# Reshaping a nanobody against a DUF192 protein

The target is a DUF192 domain-containing protein from Alphaproteobacteria. Its site combines a short helix, a little strand and several loops, mixing aromatic and charged side chains.

Target sequence: MILHTASGVHRIDIEVAESDQEKAYGLMFRRSLGDDQGMLFPYPTAHEITMWMRNTFIPLDMIFIRADGIVHRVETDTEPHSERIIGSQGDVTGVLEMKAGSARRLGIKPGDRVEHSHFKAAAKR

Starting nanobody: QVQLQESGGGLVAAGGSLRLSCAASGNTSGILVFGWYRQAPGKERELVASINFRGKIDYADSVKGRFTISRDNAKNTVYLAMASLKPEDTAVYYCAAVVLVEGSHNYHPLGAEDYWGQGTQVTVSS

Here is the predicted structure of the unmutated complex.
């Protein structure tokens, strides 16, 4: 996955959560995540997406991505083990989870562009 | 809707071995992960090993190379083989499961519930 931010172009090594089971499991029980690693949660149709930190040991940054690959919203420094519902606050087709601090380090902001086949395939209809 | 029953705990000398079992019953088709936790006196409960629905395994650093988690899908049973046991491994060991909640479609992503066994005592004599 490629991120285009004000600070430059960044390659992220991602795991992809395709099935409902993979999405529900997510990053649960993960003890560490590398600086340029993340998990992508792809969805077939644009809608409000909610996430939580249940059974999640490490704090995360959550990056909500529209169908055209544009970053919609960033939630930073999520609380481990929290059952608070974190929403996309708009229609998105993907969520990228990275370890907390990644959005600040990479300069990820709303309006930034994400390159991945999931978004490119949905963006030009 | 999932019940978990641990067995195989007991007293063992340092350097010895034990094998814990956790039998799952009820609606087991939605189990996302089995975890073995332990709680020593005066300490917080810690995850020592897990195996997910795809067979991905994780271990706490304190048990790596000594403990092995495995799963028998036909019996809905998860095992913890403990070798080279140390006095600091003395704890109550709990089996836990995280289960996908069917019918939670008004949540995105889908809901999950945690289930716990009663625990089994492991005591390692010095």
């Amino acid at each position: 996955m490629i991120l285009h931010t004000a600070s430059g172009v960044h390659r992220i090594d991602i795991e992809v959560a395709e099935s409902d089971q993979e999405k529900a499991y997510g990053l649960m029980f993960r003890r560490s995540l590398g600086d340029d690693q993340g998990m992508l949660f792809p969805y077939p149709t644009a809608h409000e997406i909610t996430m939580w930190m249940r059974n999640t040991f490490i704090p995360l940054d959550m990056i909500f991505i529209r169908a055209d690959g544009i970053v919609h919203r960033v939630e930073t420094d999520t609380e481990p083990h929290s059952e608070r519902i974190i929403g996309s606050q708009g229609d998105v087709t993907g969520v990228l989870e990275m370890k907390a601090g990644s959005a600040r380090r990479l300069g990820i902001k709303p309006g930034d562009r994400v390159e991945h086949s999931h978004f490119k395939a949905a963006a030009k209809r | 809707q999932v019940q978990l029953q641990e067995s195989g705990g007991g007293l063992v000398a340092a350097g010895g071995s034990l094998r814990l079992s956790c039998a799952a019953s009820g609606n087991t088709s939605g189990i996302l992960v089995f975890g073995w936790y332990r709680q020593a006196p005066g300490k917080e409960r810690e995850l020592v090993a897990s195996i997910n629905f795809r067979g991905k395994i994780d271990y706490a650093d304190s048990v790596k190379g000594r403990f092995t988690i495995s799963r028998d899908n036909a019996k809905n049973t998860v095992y913890l083989a403990m070798a080279s046991l140390k006095p600091e491994d003395t704890a109550v060991y709990y089996c836990a499961a995280v289960v996908l909640v069917e019918g939670s479609h008004n949540y995105h992503p889908l809901g999950a519930e945690d289930y716990w066994g009663q625990g089994t005592q492991v005591t390692v004599s010095s």

Nothing here is measured: the structures are models, and every verdict on binding is a prediction drawn from scoring them. Each round mutates the running best, initially the starting nanobody. Numbering is sequential along each chain rather than by an antibody scheme, and residues are the binder's unless marked as the target's.

## Round 1

Q: What does alanine 112 to threonine do in CDR3?

A: Computed binding goes up. The starting design has no reliable placement, whereas this one settles with Thr112 hydrogen bonding to target Arg54, partly through backbone. The added hydroxyl plausibly helps anchor the loop. The mutation is kept.

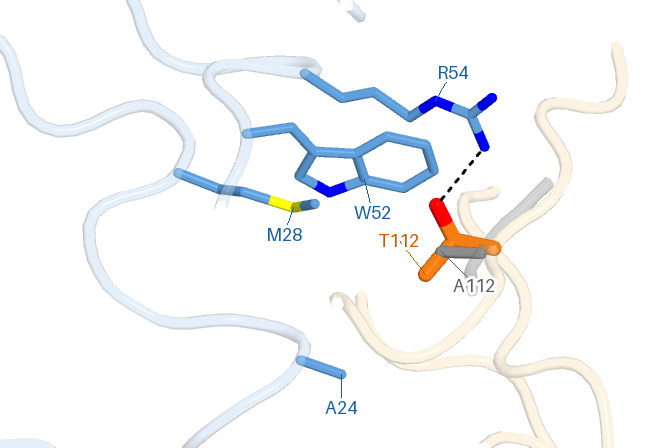
Alanine 112 to threonine near target Trp52 and Arg54, with the old side chain gray, the new one orange and target residues blue. Throughout, dashed lines are the polar contacts of just the one model drawn; a bond that most other predictions lack is treated as absent in the text.

## Round 2

Q: What about valine 98 to proline with tyrosine 107 to phenylalanine, both in CDR3?

A: The pair is predicted to be severely damaging and is dropped. Val98 rests against target Phe29 and Tyr107 grazes target Thr50, but the variant cannot be placed convincingly. Proline may distort the loop's base, though the lost hydroxyl could also matter.

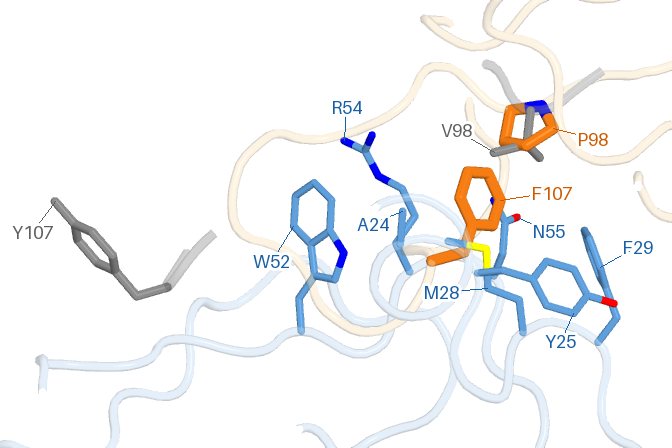
Valine 98 to proline and tyrosine 107 to phenylalanine, laid onto the earlier pose, with target Phe29 and Trp52.

## Round 3

Q: How do valine 33 to proline in CDR1 and tyrosine 59 to arginine in CDR2 fare?

A: They underperform badly in silico and are discarded. Val33 lies against target Tyr25 and Phe29, and Tyr59 brushes target Arg31; afterward, no dependable pose remains. Backbone strain and repulsion between arginines are both possible causes.

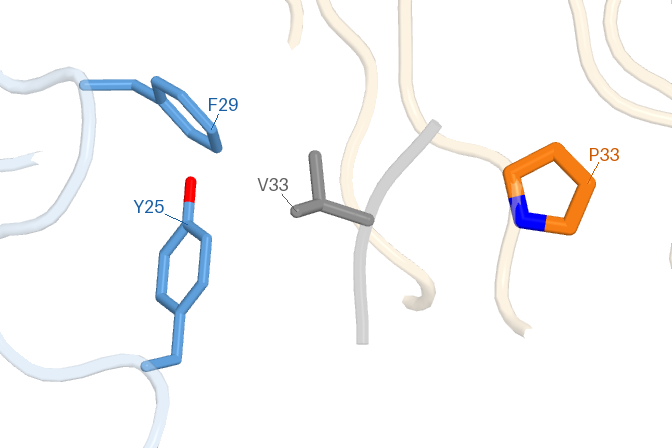
Valine 33 to proline, laid onto the earlier pose, beside target Tyr25 and Phe29.

## Round 4

Q: What follows from lysine 56 to arginine and aspartate 58 to glutamate in CDR2?

A: The variant is superior by the score and becomes the running best. Position 58 shifts its salt bridge from target Arg31 to target Arg30 and touches both. Arg56 also leans on target Arg30, despite their shared charge. Elsewhere, Ser50 meets target Phe29, Leu110 meets target Lys23, and Tyr59 gains a backbone hydrogen bond to target Arg31. Longer reach may explain the gain, but neither mutation is tested alone.

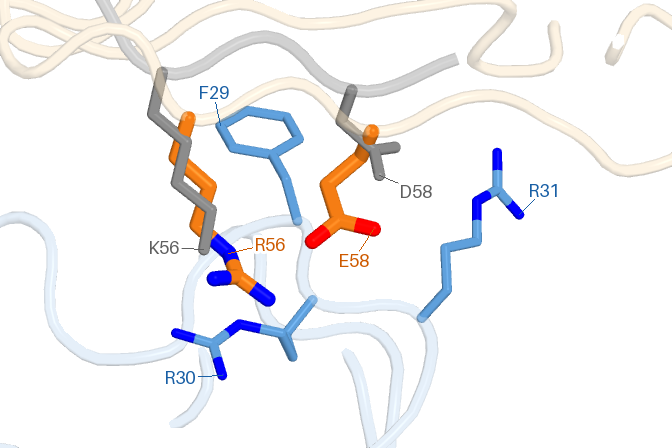
Lysine 56 to arginine and aspartate 58 to glutamate beside target Phe29, Arg30 and Arg31.

## Round 5

Q: What happens with asparagine 52 to tyrosine in CDR2, plus leucine 100 to arginine and leucine 110 to arginine in CDR3?

A: Computed binding falls steeply, so the running best stands. The original residues all face the target helix: Asn52 at its Tyr25, Leu110 at its Asp20, Lys23 and Ala24, and Leu100 only glancingly. The variant finds no clear pose, perhaps because bulkier or charged groups fit poorly there.

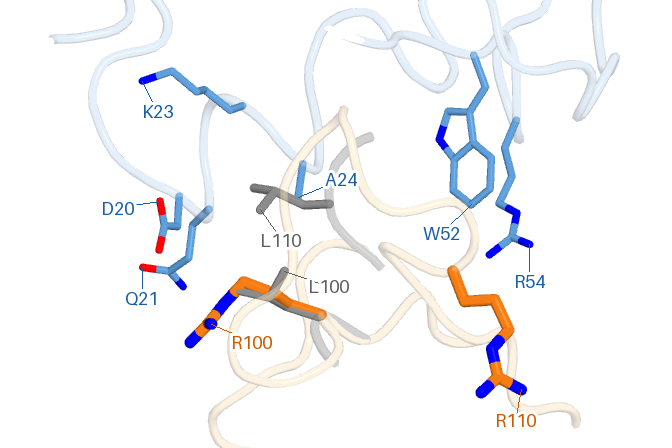
Leucines 100 and 110 to arginine, laid onto the earlier pose, near target Asp20, Lys23 and Ala24.

## Round 6

Q: Does asparagine 106 to glycine in CDR3 matter?

A: It is computed to be unfavorable and is not kept. Only a faint contact with target Tyr43 disappears, which hardly explains the decline. Glycine may make the loop too flexible.

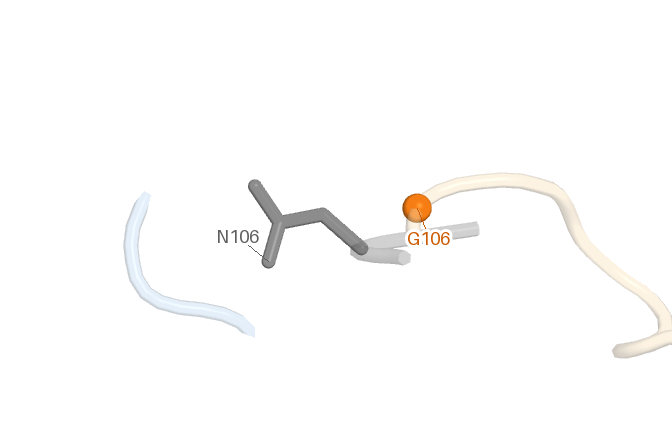
Asparagine 106 to glycine, with no target residue close enough to draw.

## Round 7

Q: How do valine 33 to tryptophan in CDR1 and phenylalanine 53 to arginine in CDR2 perform?

A: They are far inferior by the score and are rejected. Val33 contacts target Tyr25 and Phe29, while Phe53 covers target Gln21, Glu22 and Tyr25. The variant's placement is uncertain, possibly through crowding at 33 or loss of the ring at 53.

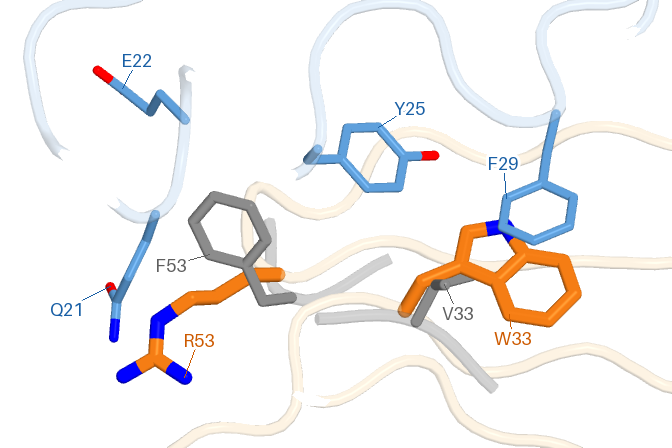
Valine 33 to tryptophan and phenylalanine 53 to arginine with target Gln21, Glu22, Tyr25 and Phe29.

## Round 8

Q: What about asparagine 106 to tyrosine and leucine 110 to alanine in CDR3?

A: The pair is predicted to be tolerated, without a gain, and is not adopted. Tyr106 reaches target Pro44, while Ala110 retains target Ala24 but loses target Asp20 and Lys23. The effects may cancel, or both may be small.

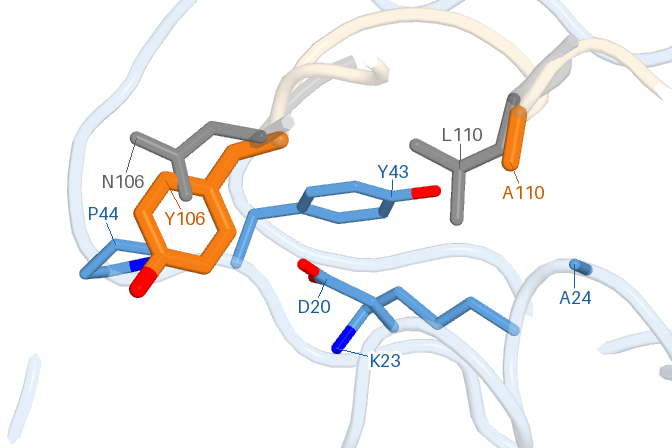
Asparagine 106 to tyrosine and leucine 110 to alanine near target Lys23, Ala24 and Pro44.

## Round 9

Q: What comes of leucine 32 to arginine, serine 50 to aspartate and proline 109 to threonine, one in each CDR?

A: The trio is computed to be highly unfavorable and is dropped. Leu32 touches target Gln21 and Ala24, Ser50 touches target Phe29, and Pro109 nestles among target Thr50, Met51, Trp52 and Ile85. No trustworthy pose survives, perhaps because these largely nonpolar surfaces resist added polarity.

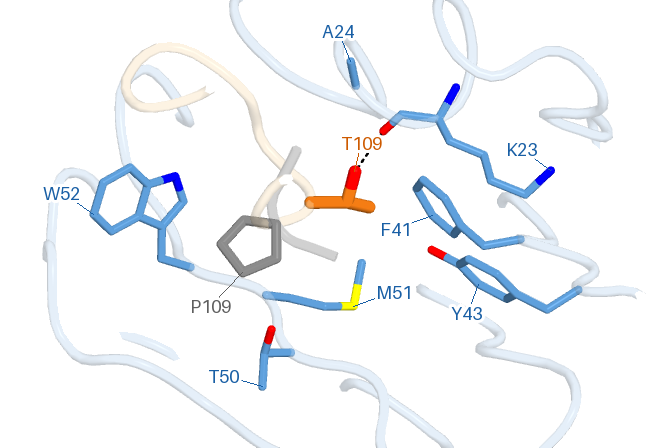
Proline 109 to threonine near target Thr50, Met51 and Trp52.

## Round 10

Q: How does CDR3 take histidine 108 to glycine, proline 109 to leucine and glycine 111 to isoleucine?

A: The variant outperforms the running best in silico, and all three mutations carry forward. Leu109 keeps proline's partners, and Ile111 reaches target Trp52 from a previously idle position. Gly108 gives up histidine's packing but makes a backbone hydrogen bond to target Tyr43, while Tyr107 takes over the one to target Thr50. Val98 gains target Met28, and Thr112 loses a hydrogen bond to target Arg54. Better hydrophobic coverage probably outweighs the losses.

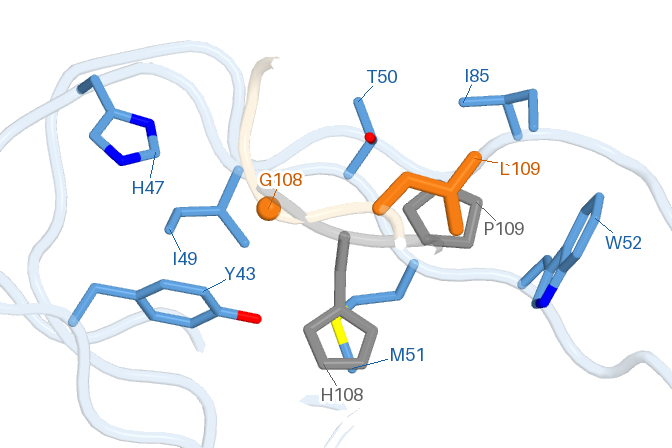
Histidine 108 to glycine and proline 109 to leucine near target Tyr43, Thr50, Trp52 and Ile85.

## Round 11

Q: What do asparagine 52 to methionine and arginine 56 to tyrosine in CDR2 do alongside leucine 109 to histidine in CDR3?

A: Computed binding goes down sharply, and none is kept. His109 adds hydrogen bonds to target Thr50 but loses target Met51, and Tyr107 loses its backbone bond. Met52 still meets target Tyr25, Tyr56 only skims the surface, and Phe53 leaves target Glu22 and Tyr25. The new hydrogen bonds apparently cannot repay these losses.

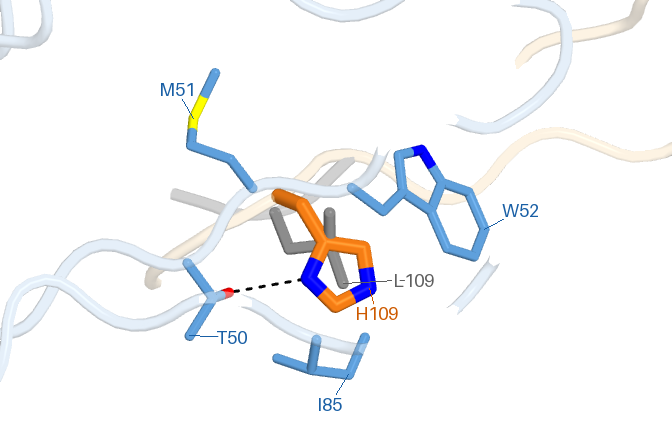
Leucine 109 to histidine among target Thr50, Met51, Trp52 and Ile85.

## Round 12

Q: What is the effect of histidine 105 to aspartate in CDR3?

A: Computed binding is about unchanged, so His105 stays. Its hydrogen bond and packing with target Asp20 vanish, as does Ser50's contact with target Phe29, while Leu109 gains a backbone hydrogen bond to target Thr50. The histidine's contacts seem dispensable.

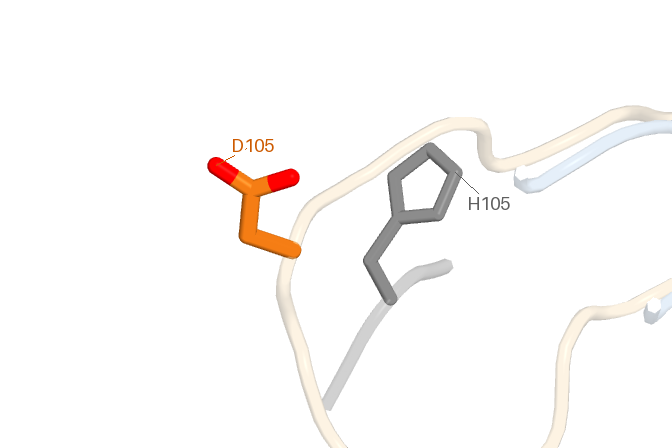
Histidine 105 to aspartate, with the old binder laid onto the new pose and no target residue near enough to draw.

## Round 13

Q: How do valine 33 to alanine in CDR1 and arginine 54 to lysine in CDR2 fare?

A: They are predicted to be advantageous and join the running best. Ala33 keeps target Tyr25 but releases target Phe29, and Lys54 preserves the salt bridge to target Glu22 without arginine's packing. These contacts do not explain the improvement.

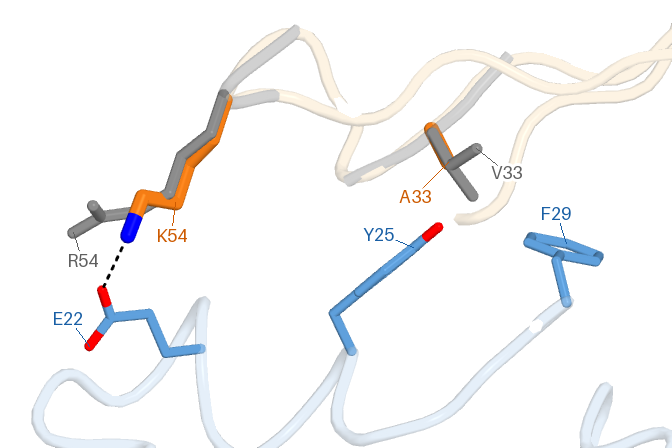
Valine 33 to alanine and arginine 54 to lysine beside target Glu22, Tyr25 and Phe29.

## Round 14

Q: What about serine 50 to leucine and glutamate 58 to glutamine in CDR2, with tyrosine 107 to asparagine in CDR3?

A: The variant is level by the score and is set aside. Leu50 still touches target Phe29, and Gln58 trades the salt bridge for a hydrogen bond to that residue's backbone. Asn107 bonds to target His47 instead of target Thr50. Ala33, Arg56 and framework Leu47 each lose a contact, so gains and losses may balance.

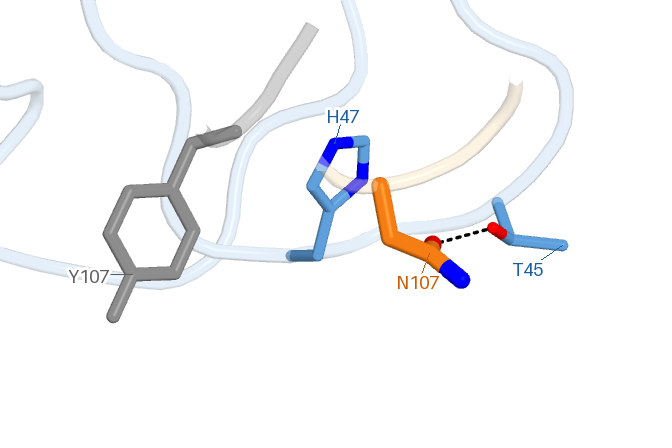
Tyrosine 107 to asparagine near target Thr45 and His47, with the old binder laid onto the new pose.

## Round 15

Q: What follows from glutamate 58 to leucine and tyrosine 59 to threonine in CDR2?

A: The pair is neutral in silico, leaving the running best in place. Leu58 lies against target Phe29 and Arg30, and position 59 still only brushes target Arg31. Arg56 swaps its packing on target Arg30 for a salt bridge to target Glu15, possibly offsetting the bridge lost at 58.

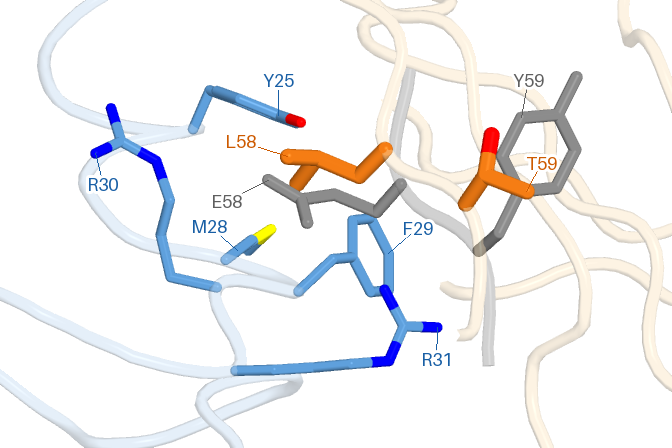
Glutamate 58 to leucine and tyrosine 59 to threonine near target Phe29, Arg30 and Arg31.

## Round 16

Q: How does CDR2 take serine 50 to isoleucine and glutamate 58 to lysine?

A: The variant is inferior by the score and is dropped. Ile50 keeps target Phe29, but Lys58 puts a positive charge beside target Arg30, replacing a salt bridge. Arg56 again turns to target Glu15, and Leu47 loses its backbone bond to target Arg31. Repulsion is a likely cause, though isoleucine may contribute.

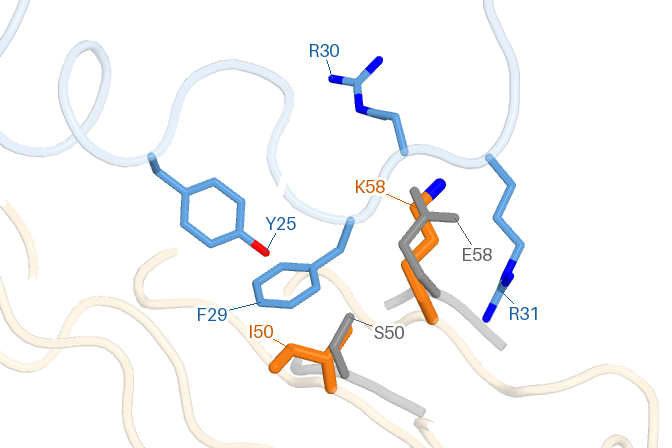
Serine 50 to isoleucine and glutamate 58 to lysine near target Phe29, Arg30 and Arg31.

## Round 17

Q: What happens with asparagine 52 to lysine in CDR2 and leucine 110 to phenylalanine in CDR3?

A: They are predicted to be strongly damaging and are discarded. Both positions keep their partners, yet Phe53 loses target Glu22 and Tyr25, as in round 11. A longer side chain at 52 may displace its neighbor, although no round isolates this.

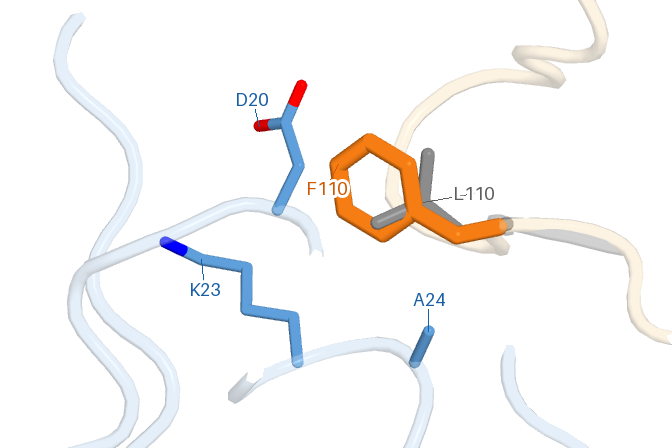
Leucine 110 to phenylalanine beside target Asp20, Lys23 and Ala24.

## The overall best

The round 13 design, which also carries the mutations of rounds 1, 4 and 10, is far superior to the start by the score and has a confidently predicted interface.

Final sequence: QVQLQESGGGLVAAGGSLRLSCAASGNTSGILAFGWYRQAPGKERELVASINFKGRIEYADSVKGRFTISRDNAKNTVYLAMASLKPEDTAVYYCAAVVLVEGSHNYGLLITEDYWGQGTQVTVSS

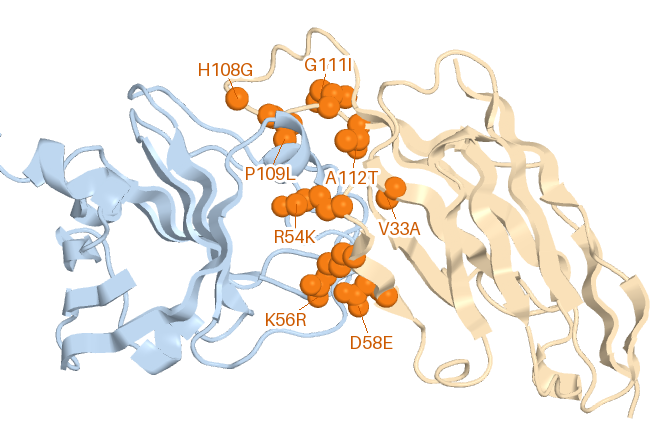
The final complex, with the target pale blue, the binder pale orange and side chains that differ from the start as orange spheres.

## What this target wants

The predictions favor mostly nonpolar cover on two surfaces. Leu32, Ala33, Phe53 and Leu110 line the target helix, with Leu47 and Val98 on nearby target Phe29. Leu109 and Ile111, following Gly108, cover the patch around target Trp52.

Around these, the models favor polar partners: Lys54 for target Glu22, Glu58 for target Arg30, Thr112 for target Arg54, Asp114 for target Asn55, and the backbone of Tyr107 for target Thr50. Neutral residues at 58 also appear acceptable, and position 105 can lose its contacts.

The predictions argue against positive charge at 58, glycine at 106, larger residues at 52, proline at 33 or 98, and polar or charged replacements for the hydrophobic contacts. Except for glycine at 106, these warnings come from combined mutations, so each is an inference about where the damage arises.